# Shaping a minibinder against a KTSC domain

The target is a KTSC domain-containing protein from Planctomycetia, and the sequence used here may be just one domain of it. The binding site centers on a short helix, flanked by loops and strands.

Target sequence: MIGDIDHEVSYEPVASSNVHSIGYRVSDHSLFVWFKNDAGAVTHRVIYYDVPSHVYLGLRTAASKGKFLDANVKKAGFKFSYF

The starting design is a helical minibinder of 94 residues: GLSEEDFELLMQAVQDLRDSLRLAASPGPSEEERERVARYGTPEAIREIRRNLKRAIREMADPENAELVRQIDRAVDAGDLDRAEELIRILYAQ

Modelled complex:
């Protein structure tokens, strides 16, 4: 619990071909994304730093979370790490 | 109703909009502030913040609160963010 990079994060599963789950920590504006393969197995997990709350709200309500993530998070150039 | 987590997210997003409107209206002279204006203070950025906030409120609110949601939408569009925050607190109390 303490010491995990995603401490206090509640994950929401998403309907997507390549995104498994998303989560957000308001206290430090960290966006957490679990990616998956075609079999549904998690392949990697990414923390995106300094992502404004409104971007997360957009991701959460997007019709295609994968397309939203590409355009508004990945291509927006937020710093990130694998965890 | 609105969970505590969702309430906190909405209130932070209202603050995001307030910050962007401030950046657009009175940009600082530093290189750092010019970069922030270009990213968060453009009409497109502000329009996107408004859209995401309004969509989230509509999805999070119970259908019986439709009139309250319409009032929040109008406050957000008008830039009356103190009013928007007040109304979101009322929504949370439902």
């Amino acid at each position: 619990m303490i010491g995990d990079i995603d401490h206090e994060v509640s994950y929401e599963p998403v309907a997507s071909s390549n995104v498994h789950s998303i989560g957000y920590r308001v206290s430090d504006h960290s966006l957490f994304v679990w990616f998956k393969n075609d079999a549904g197995a998690v392949t990697h997990r990414v923390i995106y730093y300094d992502v404004p709350s409104h971007v997360y709200l957009g991701l959460r309500t997007a019709a295609s979370k994968g397309k939203f993530l590409d355009a508004n998070v990945k291509k927006a150039g937020f710093k990130f790490s694998y965890f | 109703g609105l969970s505590e987590e969702d309430f906190e997210l909405l209130m932070q997003a209202v603050q995001d909009l307030r910050d962007s409107l401030r950046l657009a209206a009175s940009p600082g002279p530093s290189e750092e502030e010019r970069e922030r204006v270009a990213r968060y203070g453009t009409p497109e950025a502000i329009r996107e913040i408004r859209r995401n906030l309004k969509r989230a409120i509509r999805e999070m609110a119970d259908p019986e609160n439709a009139e309250l949601v319409r009032q929040i939408d109008r406050a957000v569009d008008a830039g009356d963010l103190d009013r928007a925050e007040e109304l979101i607190r009322i929504l949370y109390a439902q």

Every structure and every verdict on binding here comes from computation, with no experiment behind it.

At the start, the binder's first and third helices lie against the target's helix, from Ser53 to Thr61. The first also reaches the target's Tyr24 and Val26, while the second touches Pro52, Ala76 and Phe78. Each trial makes one swap in the running best and is compared with it.

## p.Ile49Lys

Ile49, in the binder's third helix, rests against the target's His54. Can lysine do that job?

Predicted affinity is far lower, and the swap is dropped. No reliable pose emerges, so there are no contacts to read. A charged, flexible chain is probably a poor substitute for a compact hydrocarbon against this ring.

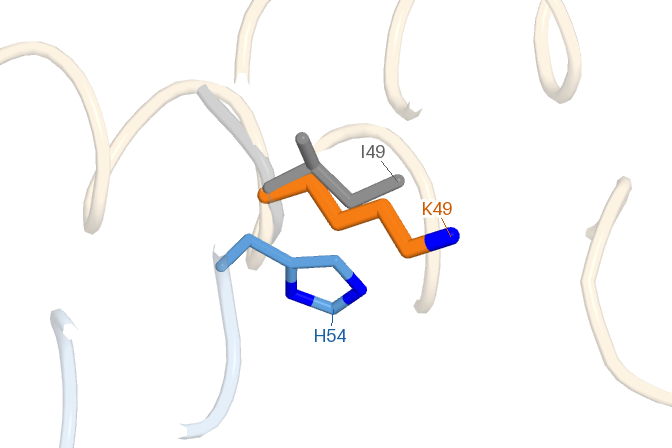
The p.Ile49Lys variant is laid onto the earlier pose beside the target's His54, with the old side chain gray, the new one orange and target residues blue. Only one of the repeated predictions is pictured each time, with dashes for its possible hydrogen bonds; the text follows the consensus of the predictions, so the two can differ.

## p.Asp6Leu

Asp6, in the binder's first helix, forms a salt bridge with the target's Arg60. What happens when leucine removes the charge?

Predicted affinity hardly moves, so Asp6 stays. Leu6 only grazes Arg60, but the binder's Met60 now leans on that arginine, and its Asn52 gains packing and a hydrogen bond with His54. The salt bridge seems dispensable, perhaps because these contacts compensate.

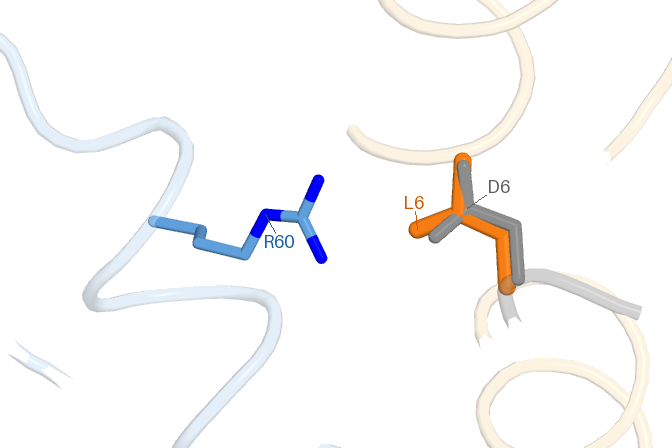
The p.Asp6Leu swap is shown with the target's Arg60.

## p.Arg55Lys

Arg55, in the binder's third helix, lies against the target's Thr61. Does it matter if lysine carries the positive charge instead?

It does: predicted affinity is higher, and Lys55 enters the running best. It keeps the packing and adds a hydrogen bond to Thr61's backbone. The slimmer tip may fit better at this end of the target's helix.

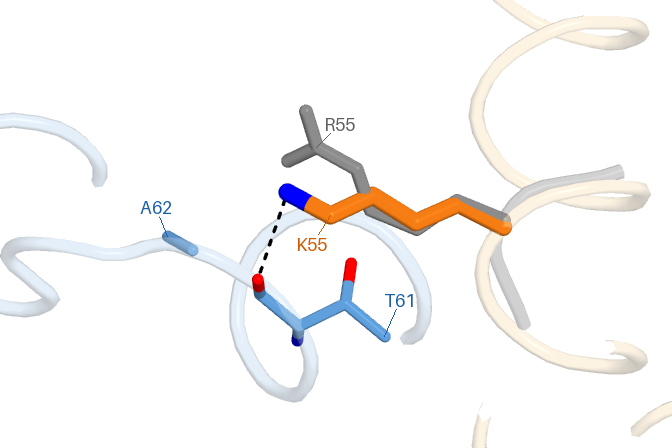
The p.Arg55Lys swap appears beside the target's Thr61 and Ala62.

## p.Lys55Tyr

The binder's Lys55 both packs and hydrogen-bonds with the target's Thr61. How does tyrosine's ring compare?

With tyrosine, predicted affinity is lower, and lysine remains. Tyr55 loses the hydrogen bond and most of its contact with Thr61. A rigid ring presumably cannot settle against the threonine as a flexible chain can.

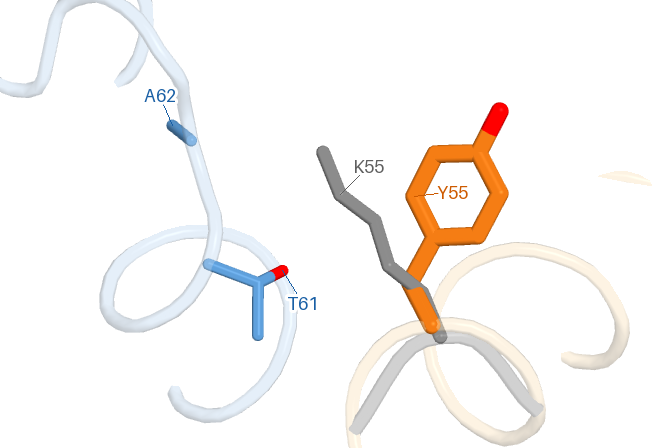
The target's Thr61 and Ala62 are drawn around p.Lys55Tyr.

## p.Asp6Asn

Asparagine resembles the binder's Asp6 in shape but lacks the charge that pairs with the target's Arg60. Is shape enough?

Predicted affinity is about the same, and aspartate is retained. Asn6 makes a hydrogen bond to Arg60 in place of the salt bridge. Like leucine, it suggests that the charge contributes little.

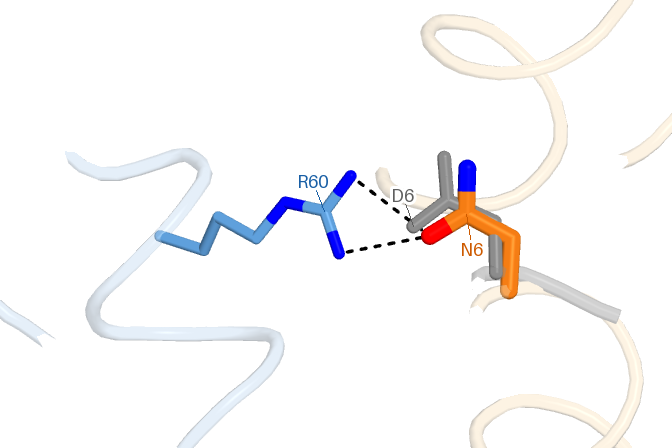
The p.Asp6Asn swap is seen next to the target's Arg60.

## p.Ile49Arg

The binder's Ile49 sits against the target's His54. Arginine can stack on rings, so how does it fare here?

The result is a far lower predicted affinity, and Ile49 stays. Arg49 scarcely meets His54, and the binder's Asp16 loses its packing there along with its hydrogen bonds to the Ser53 and His54 backbone. The binder gains contacts from Glu8 to Val26 and from Met60 to Arg60, but a long, charged chain apparently unsettles the arrangement around the histidine.

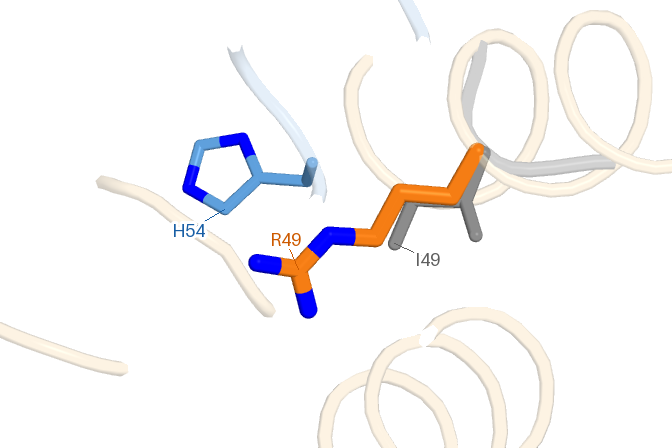
For p.Ile49Arg, the old binder is laid onto the new pose near the target's His54.

## p.Asp6Gly

Glycine takes away the whole side chain that links the binder's Asp6 to the target's Arg60. What follows?

Predicted affinity ends up far lower, and the swap is discarded. Gly6 holds no lasting contact. The binder's Tyr40 picks up His54, but Asn52 loses its backbone hydrogen bond to that residue and Glu59 leaves Thr61. Since leucine and asparagine are tolerated, the likelier cause is glycine's flexibility loosening the first helix, rather than the missing charge.

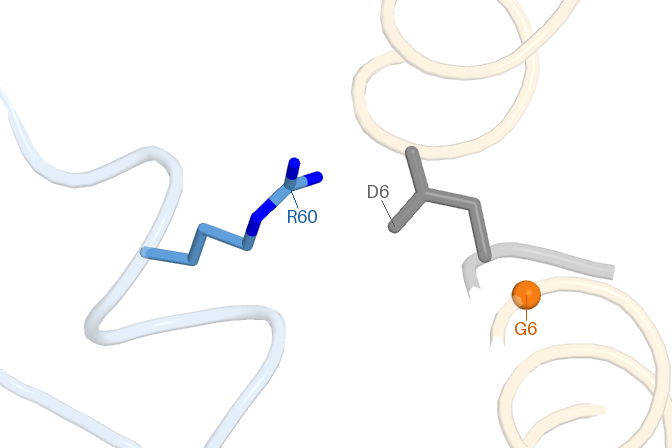
The p.Asp6Gly swap is pictured with the target's Arg60.

## p.Leu9Ile

Leu9, in the binder's first helix, nestles among the target's Tyr24, Val26, Tyr56 and Leu57. Does moving its branch point, as isoleucine does, make a difference?

Predicted affinity is higher, and Ile9 is carried forward. It touches the same residues, while the binder's neighboring Leu10 now reaches Leu57. Branching close to the backbone may suit the shape of this hydrophobic patch.

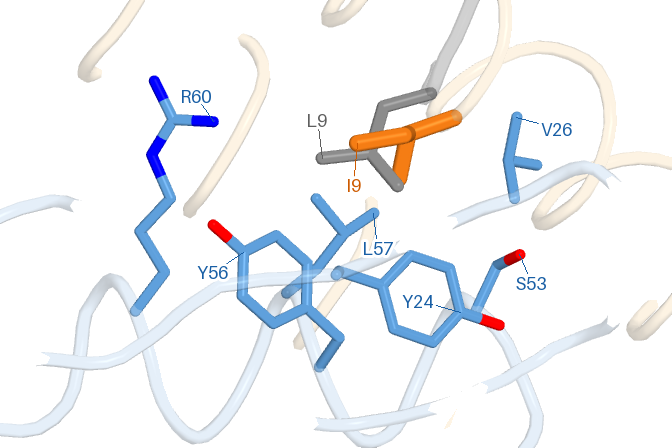
The target's Tyr24, Val26, Ser53, Tyr56, Leu57 and Arg60 surround p.Leu9Ile.

## p.Ala13Leu

One turn along, the binder's Ala13 touches the target's His54. What does leucine's larger hydrophobic surface bring?

It brings a far lower predicted affinity, so alanine stays. The variant finds no dependable pose. The helices probably approach too closely here to admit a leucine.

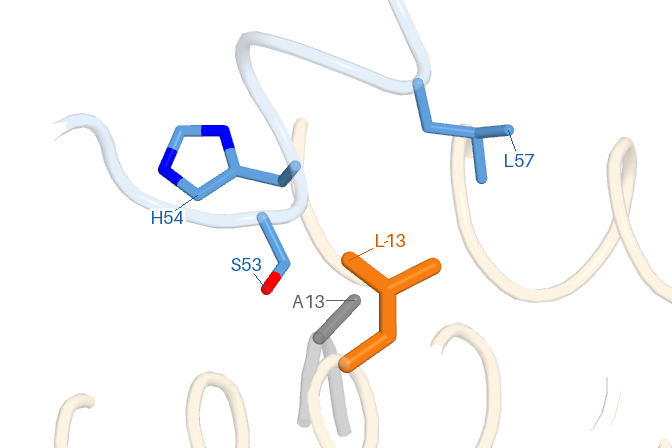
The p.Ala13Leu swap is shown with the target's Ser53, His54 and Leu57.

## p.Ile9Arg

The binder's Ile9 fills the target's patch of Tyr24, Val26, Tyr56 and Leu57. Can arginine work alongside those tyrosines?

Predicted affinity is far lower, and Ile9 keeps its place. The complex cannot be modelled with confidence. Burying a large charged group among mostly nonpolar side chains is the likely problem.

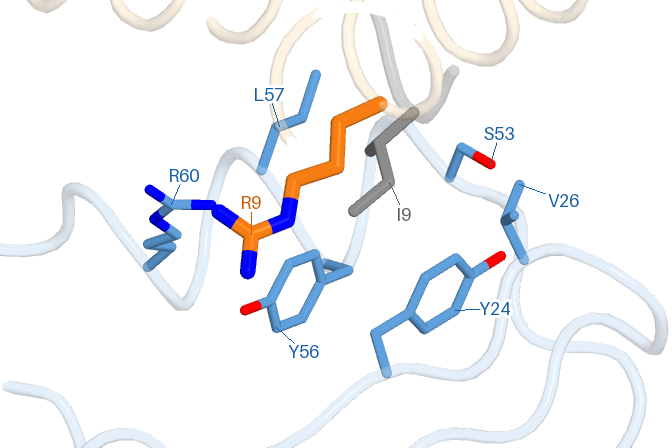
The p.Ile9Arg variant is laid onto the earlier pose among the target's Tyr24, Val26, Ser53, Tyr56, Leu57 and Arg60.

## p.Met60Ile

Met60, in the binder's third helix, only brushes the target's Leu57 and Arg60. Does the shorter, branched isoleucine change anything?

Predicted affinity stays level, and methionine is kept. Ile60 does pack against the target's Arg60, but contact with so flexible a side chain may be worth little.

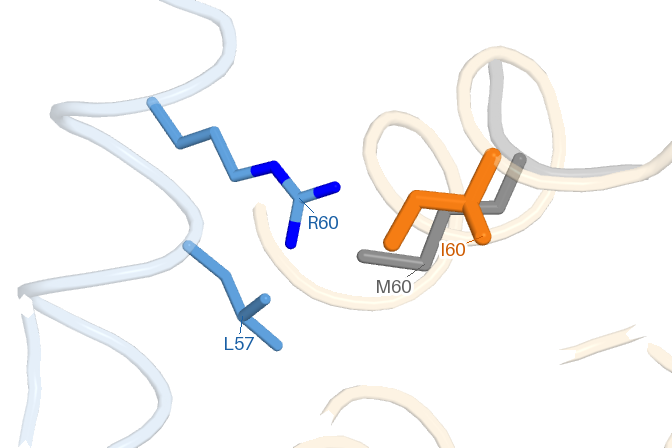
The p.Met60Ile swap appears with the target's Leu57 and Arg60.

## p.Ile9Thr

Threonine branches like isoleucine but is smaller and carries a hydroxyl. How does it serve for the binder's Ile9, which contacts the target's Tyr24, Val26, Tyr56 and Leu57?

There is no clear change in predicted affinity, and Ile9 remains. Thr9 gives up Val26 but holds the others. With isoleucine ahead of leucine and threonine level with isoleucine, early branching may matter more than hydrophobic bulk.

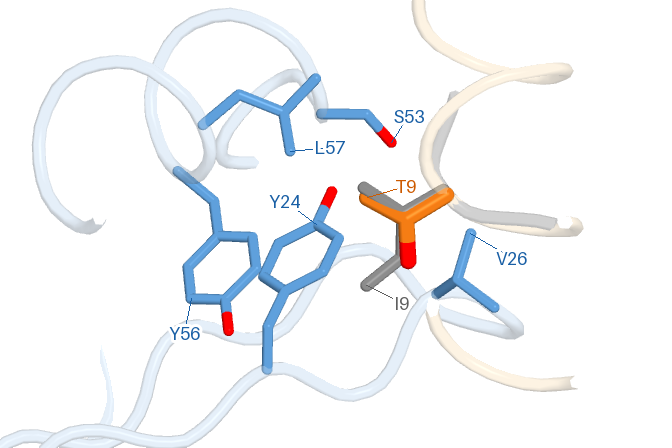
The target's Tyr24, Val26, Ser53, Tyr56 and Leu57 frame p.Ile9Thr.

## p.Glu59Asn

Glu59, in the binder's third helix, leans on the target's Thr61. What about the shorter, neutral asparagine?

Predicted affinity is essentially unchanged, so Glu59 stays. Asn59 still meets Thr61, although the binder's Leu10 slips off Leu57. This contact seems to need neither glutamate's length nor its charge.

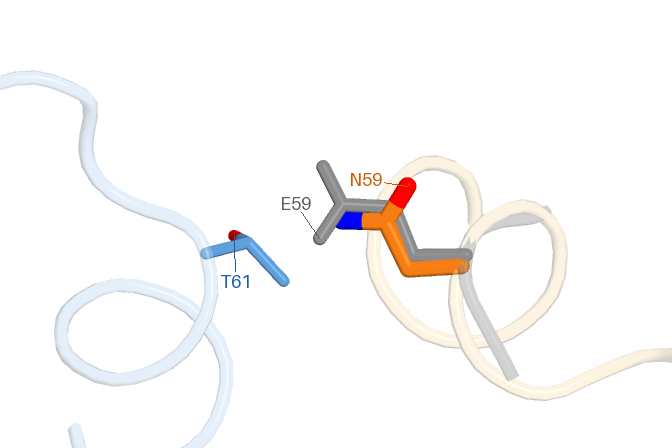
The p.Glu59Asn swap is drawn beside the target's Thr61.

## p.Ala56Gln

Ala56, in the binder's third helix, sits against the target's Leu57. Glutamine offers reach and a polar tip; what comes of them?

Predicted affinity comes out far lower, and alanine is retained. Gln56 keeps Leu57 and adds a hydrogen bond to Arg60, while the binder's Arg39 and Tyr40 gain packing on Ala76 and His54, respectively. Yet Leu10 leaves Leu57, Ala13 leaves His54, and Asn52 loses its bond to the His54 backbone. The extra bulk likely pries the helices out of position.

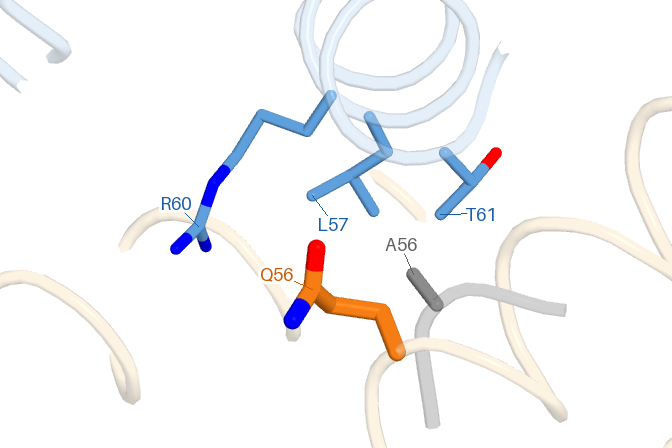
The p.Ala56Gln swap is shown with the target's Leu57, Arg60 and Thr61.

## p.Ala13Pro

The binder's Ala13 meets the target's His54 with just a methyl group. Can proline's compact ring stand in?

Far lower predicted affinity leaves Ala13 in place. Pro13 touches His54 and Leu57, and the binder's Asn52 gains packing and a hydrogen bond with His54. However, Ile9 loses Tyr24, Leu10 loses Leu57, and Asp16 loses its bond to the His54 backbone. Proline lacks the amide hydrogen a helix needs, so it probably distorts the first helix as well as crowding a tight spot.

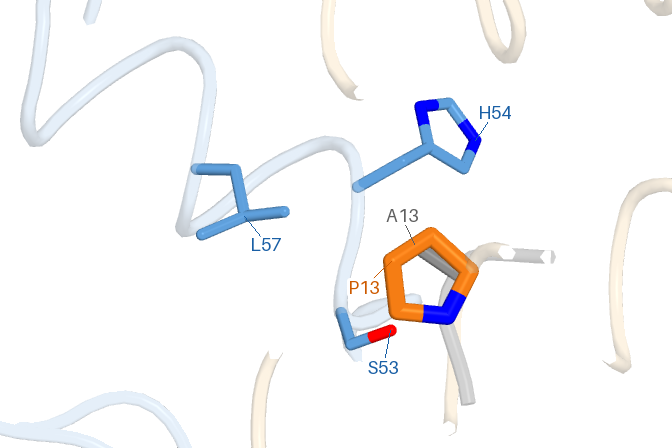
The target's Ser53, His54 and Leu57 are drawn around p.Ala13Pro.

## p.Lys55Glu

The binder's Lys55 packs against the target's Thr61 and bonds to its backbone. What if glutamate reverses the charge?

Predicted affinity holds about steady, and Lys55 is kept. Glu55 preserves the packing without the hydrogen bond, so neither that bond nor the positive charge readily explains lysine's advantage over arginine. A slender, flexible chain may simply fit better than the broad ends of arginine and tyrosine.

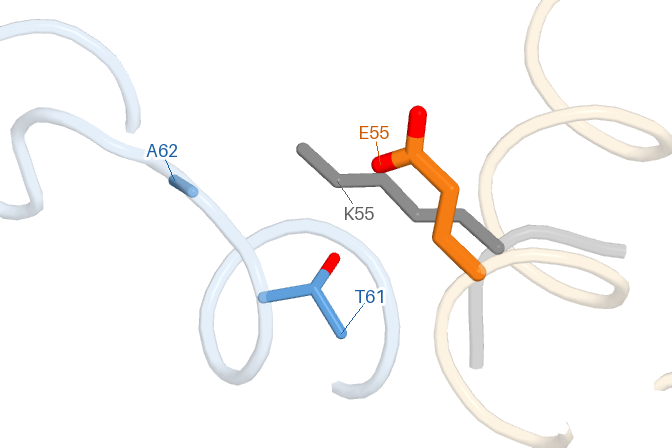
The p.Lys55Glu swap is seen with the target's Thr61 and Ala62.

## p.Ile49Leu

Leucine matches the binder's Ile49 in size and hydrophobicity. Is it equivalent against the target's His54?

No: predicted affinity is lower, and isoleucine stays. Leu49 still touches His54, but the binder's Ala13 and Asp16 stop packing there, and Asp16 loses its bond to that residue's backbone. New hydrogen bonds form from Ala13's backbone and Asp16 to Ser53, and from Asn52 to His54. Leucine does less harm than the charged residues, yet isoleucine's exact shape seems to seat the histidine best.

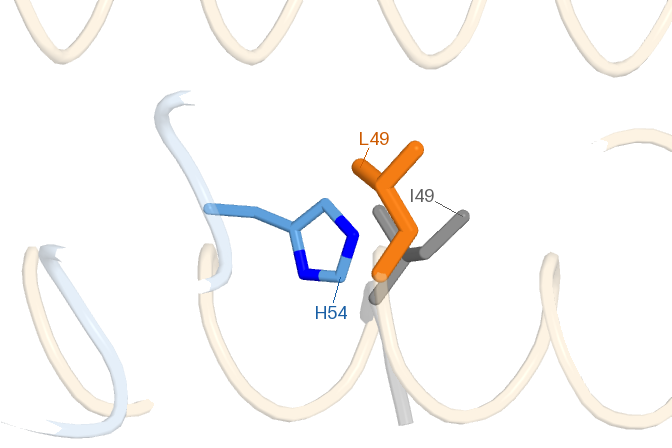
The p.Ile49Leu swap appears next to the target's His54.

## p.Glu5Leu

Glu5, early in the binder's first helix, just skims the target's Ser10 and Tyr24. What does a hydrophobic leucine do there?

Predicted affinity is much as before, and Glu5 remains. Leu5 makes only glancing contact with Val26, which the binder's Gln12 stops packing against. The position is probably too peripheral to bury much surface.

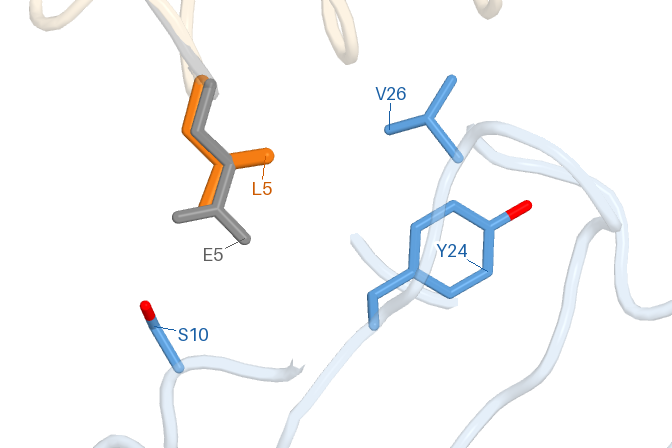
The p.Glu5Leu swap is pictured with the target's Ser10, Tyr24 and Val26.

## p.Glu48Phe

Glu48, in the binder's third helix, has no persistent contact with the target. Does phenylalanine there matter?

Predicted affinity is higher, and Phe48 joins the running best. Its ring packs against the target's His54, Phe68 and Asn72. The binder's Asp16 also gains a hydrogen bond to the His54 side chain, though Gln12 comes off Ser53. The ring likely covers surface that glutamate left unused, extending the interface without crowding its center.

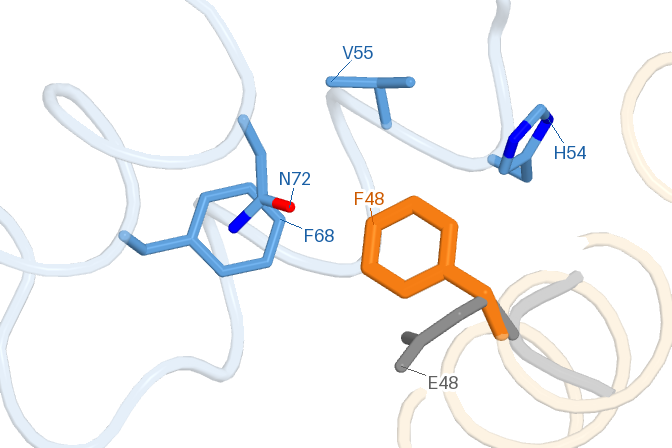
The target's His54, Val55, Phe68 and Asn72 surround p.Glu48Phe.

## What this target wants

The best design overall carries p.Leu9Ile, p.Glu48Phe and p.Arg55Lys. Its modelled interface is confident, and its predicted affinity is far higher than the starting design's.

Final sequence: GLSEEDFEILMQAVQDLRDSLRLAASPGPSEEERERVARYGTPEAIRFIRRNLKKAIREMADPENAELVRQIDRAVDAGDLDRAEELIRILYAQ

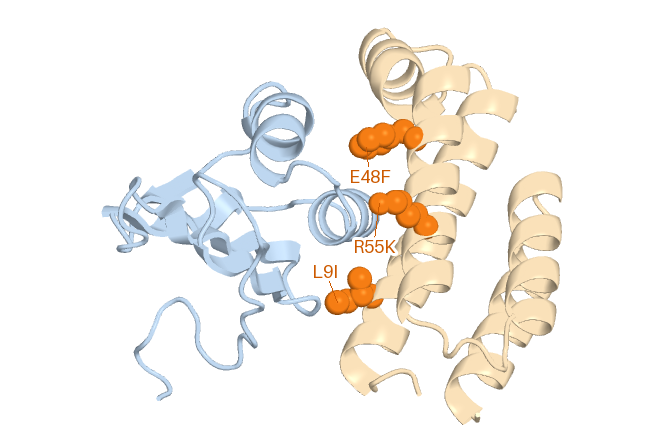
The whole final complex shows the target in pale blue, the binder in pale orange and the side chains that differ from the start as orange spheres.

The predictions favor a binder that closely surrounds the target's His54, with isoleucine at binder position 49, an aromatic ring at 48 that also reaches Phe68, and alanine at 13. The binder's Asp16 and Asn52 supply hydrogen bonds to the target's backbone here. Neither is swapped, but predicted affinity is lower in every variant that loses one of these bonds.

The target's patch of Tyr24, Val26, Tyr56 and Leu57 prefers a compact, early-branching residue at binder position 9, either isoleucine or threonine. Against Leu57, alanine suits position 56, and beside Thr61, position 55 does best with a slender chain of either charge. Binder positions 5, 6, 59 and 60 look more forgiving.

The predictions argue against long, positively charged residues at 9 or 49, extra bulk at 13 or 56, tyrosine at 55, and helix-disrupting residues such as glycine at 6 or proline at 13.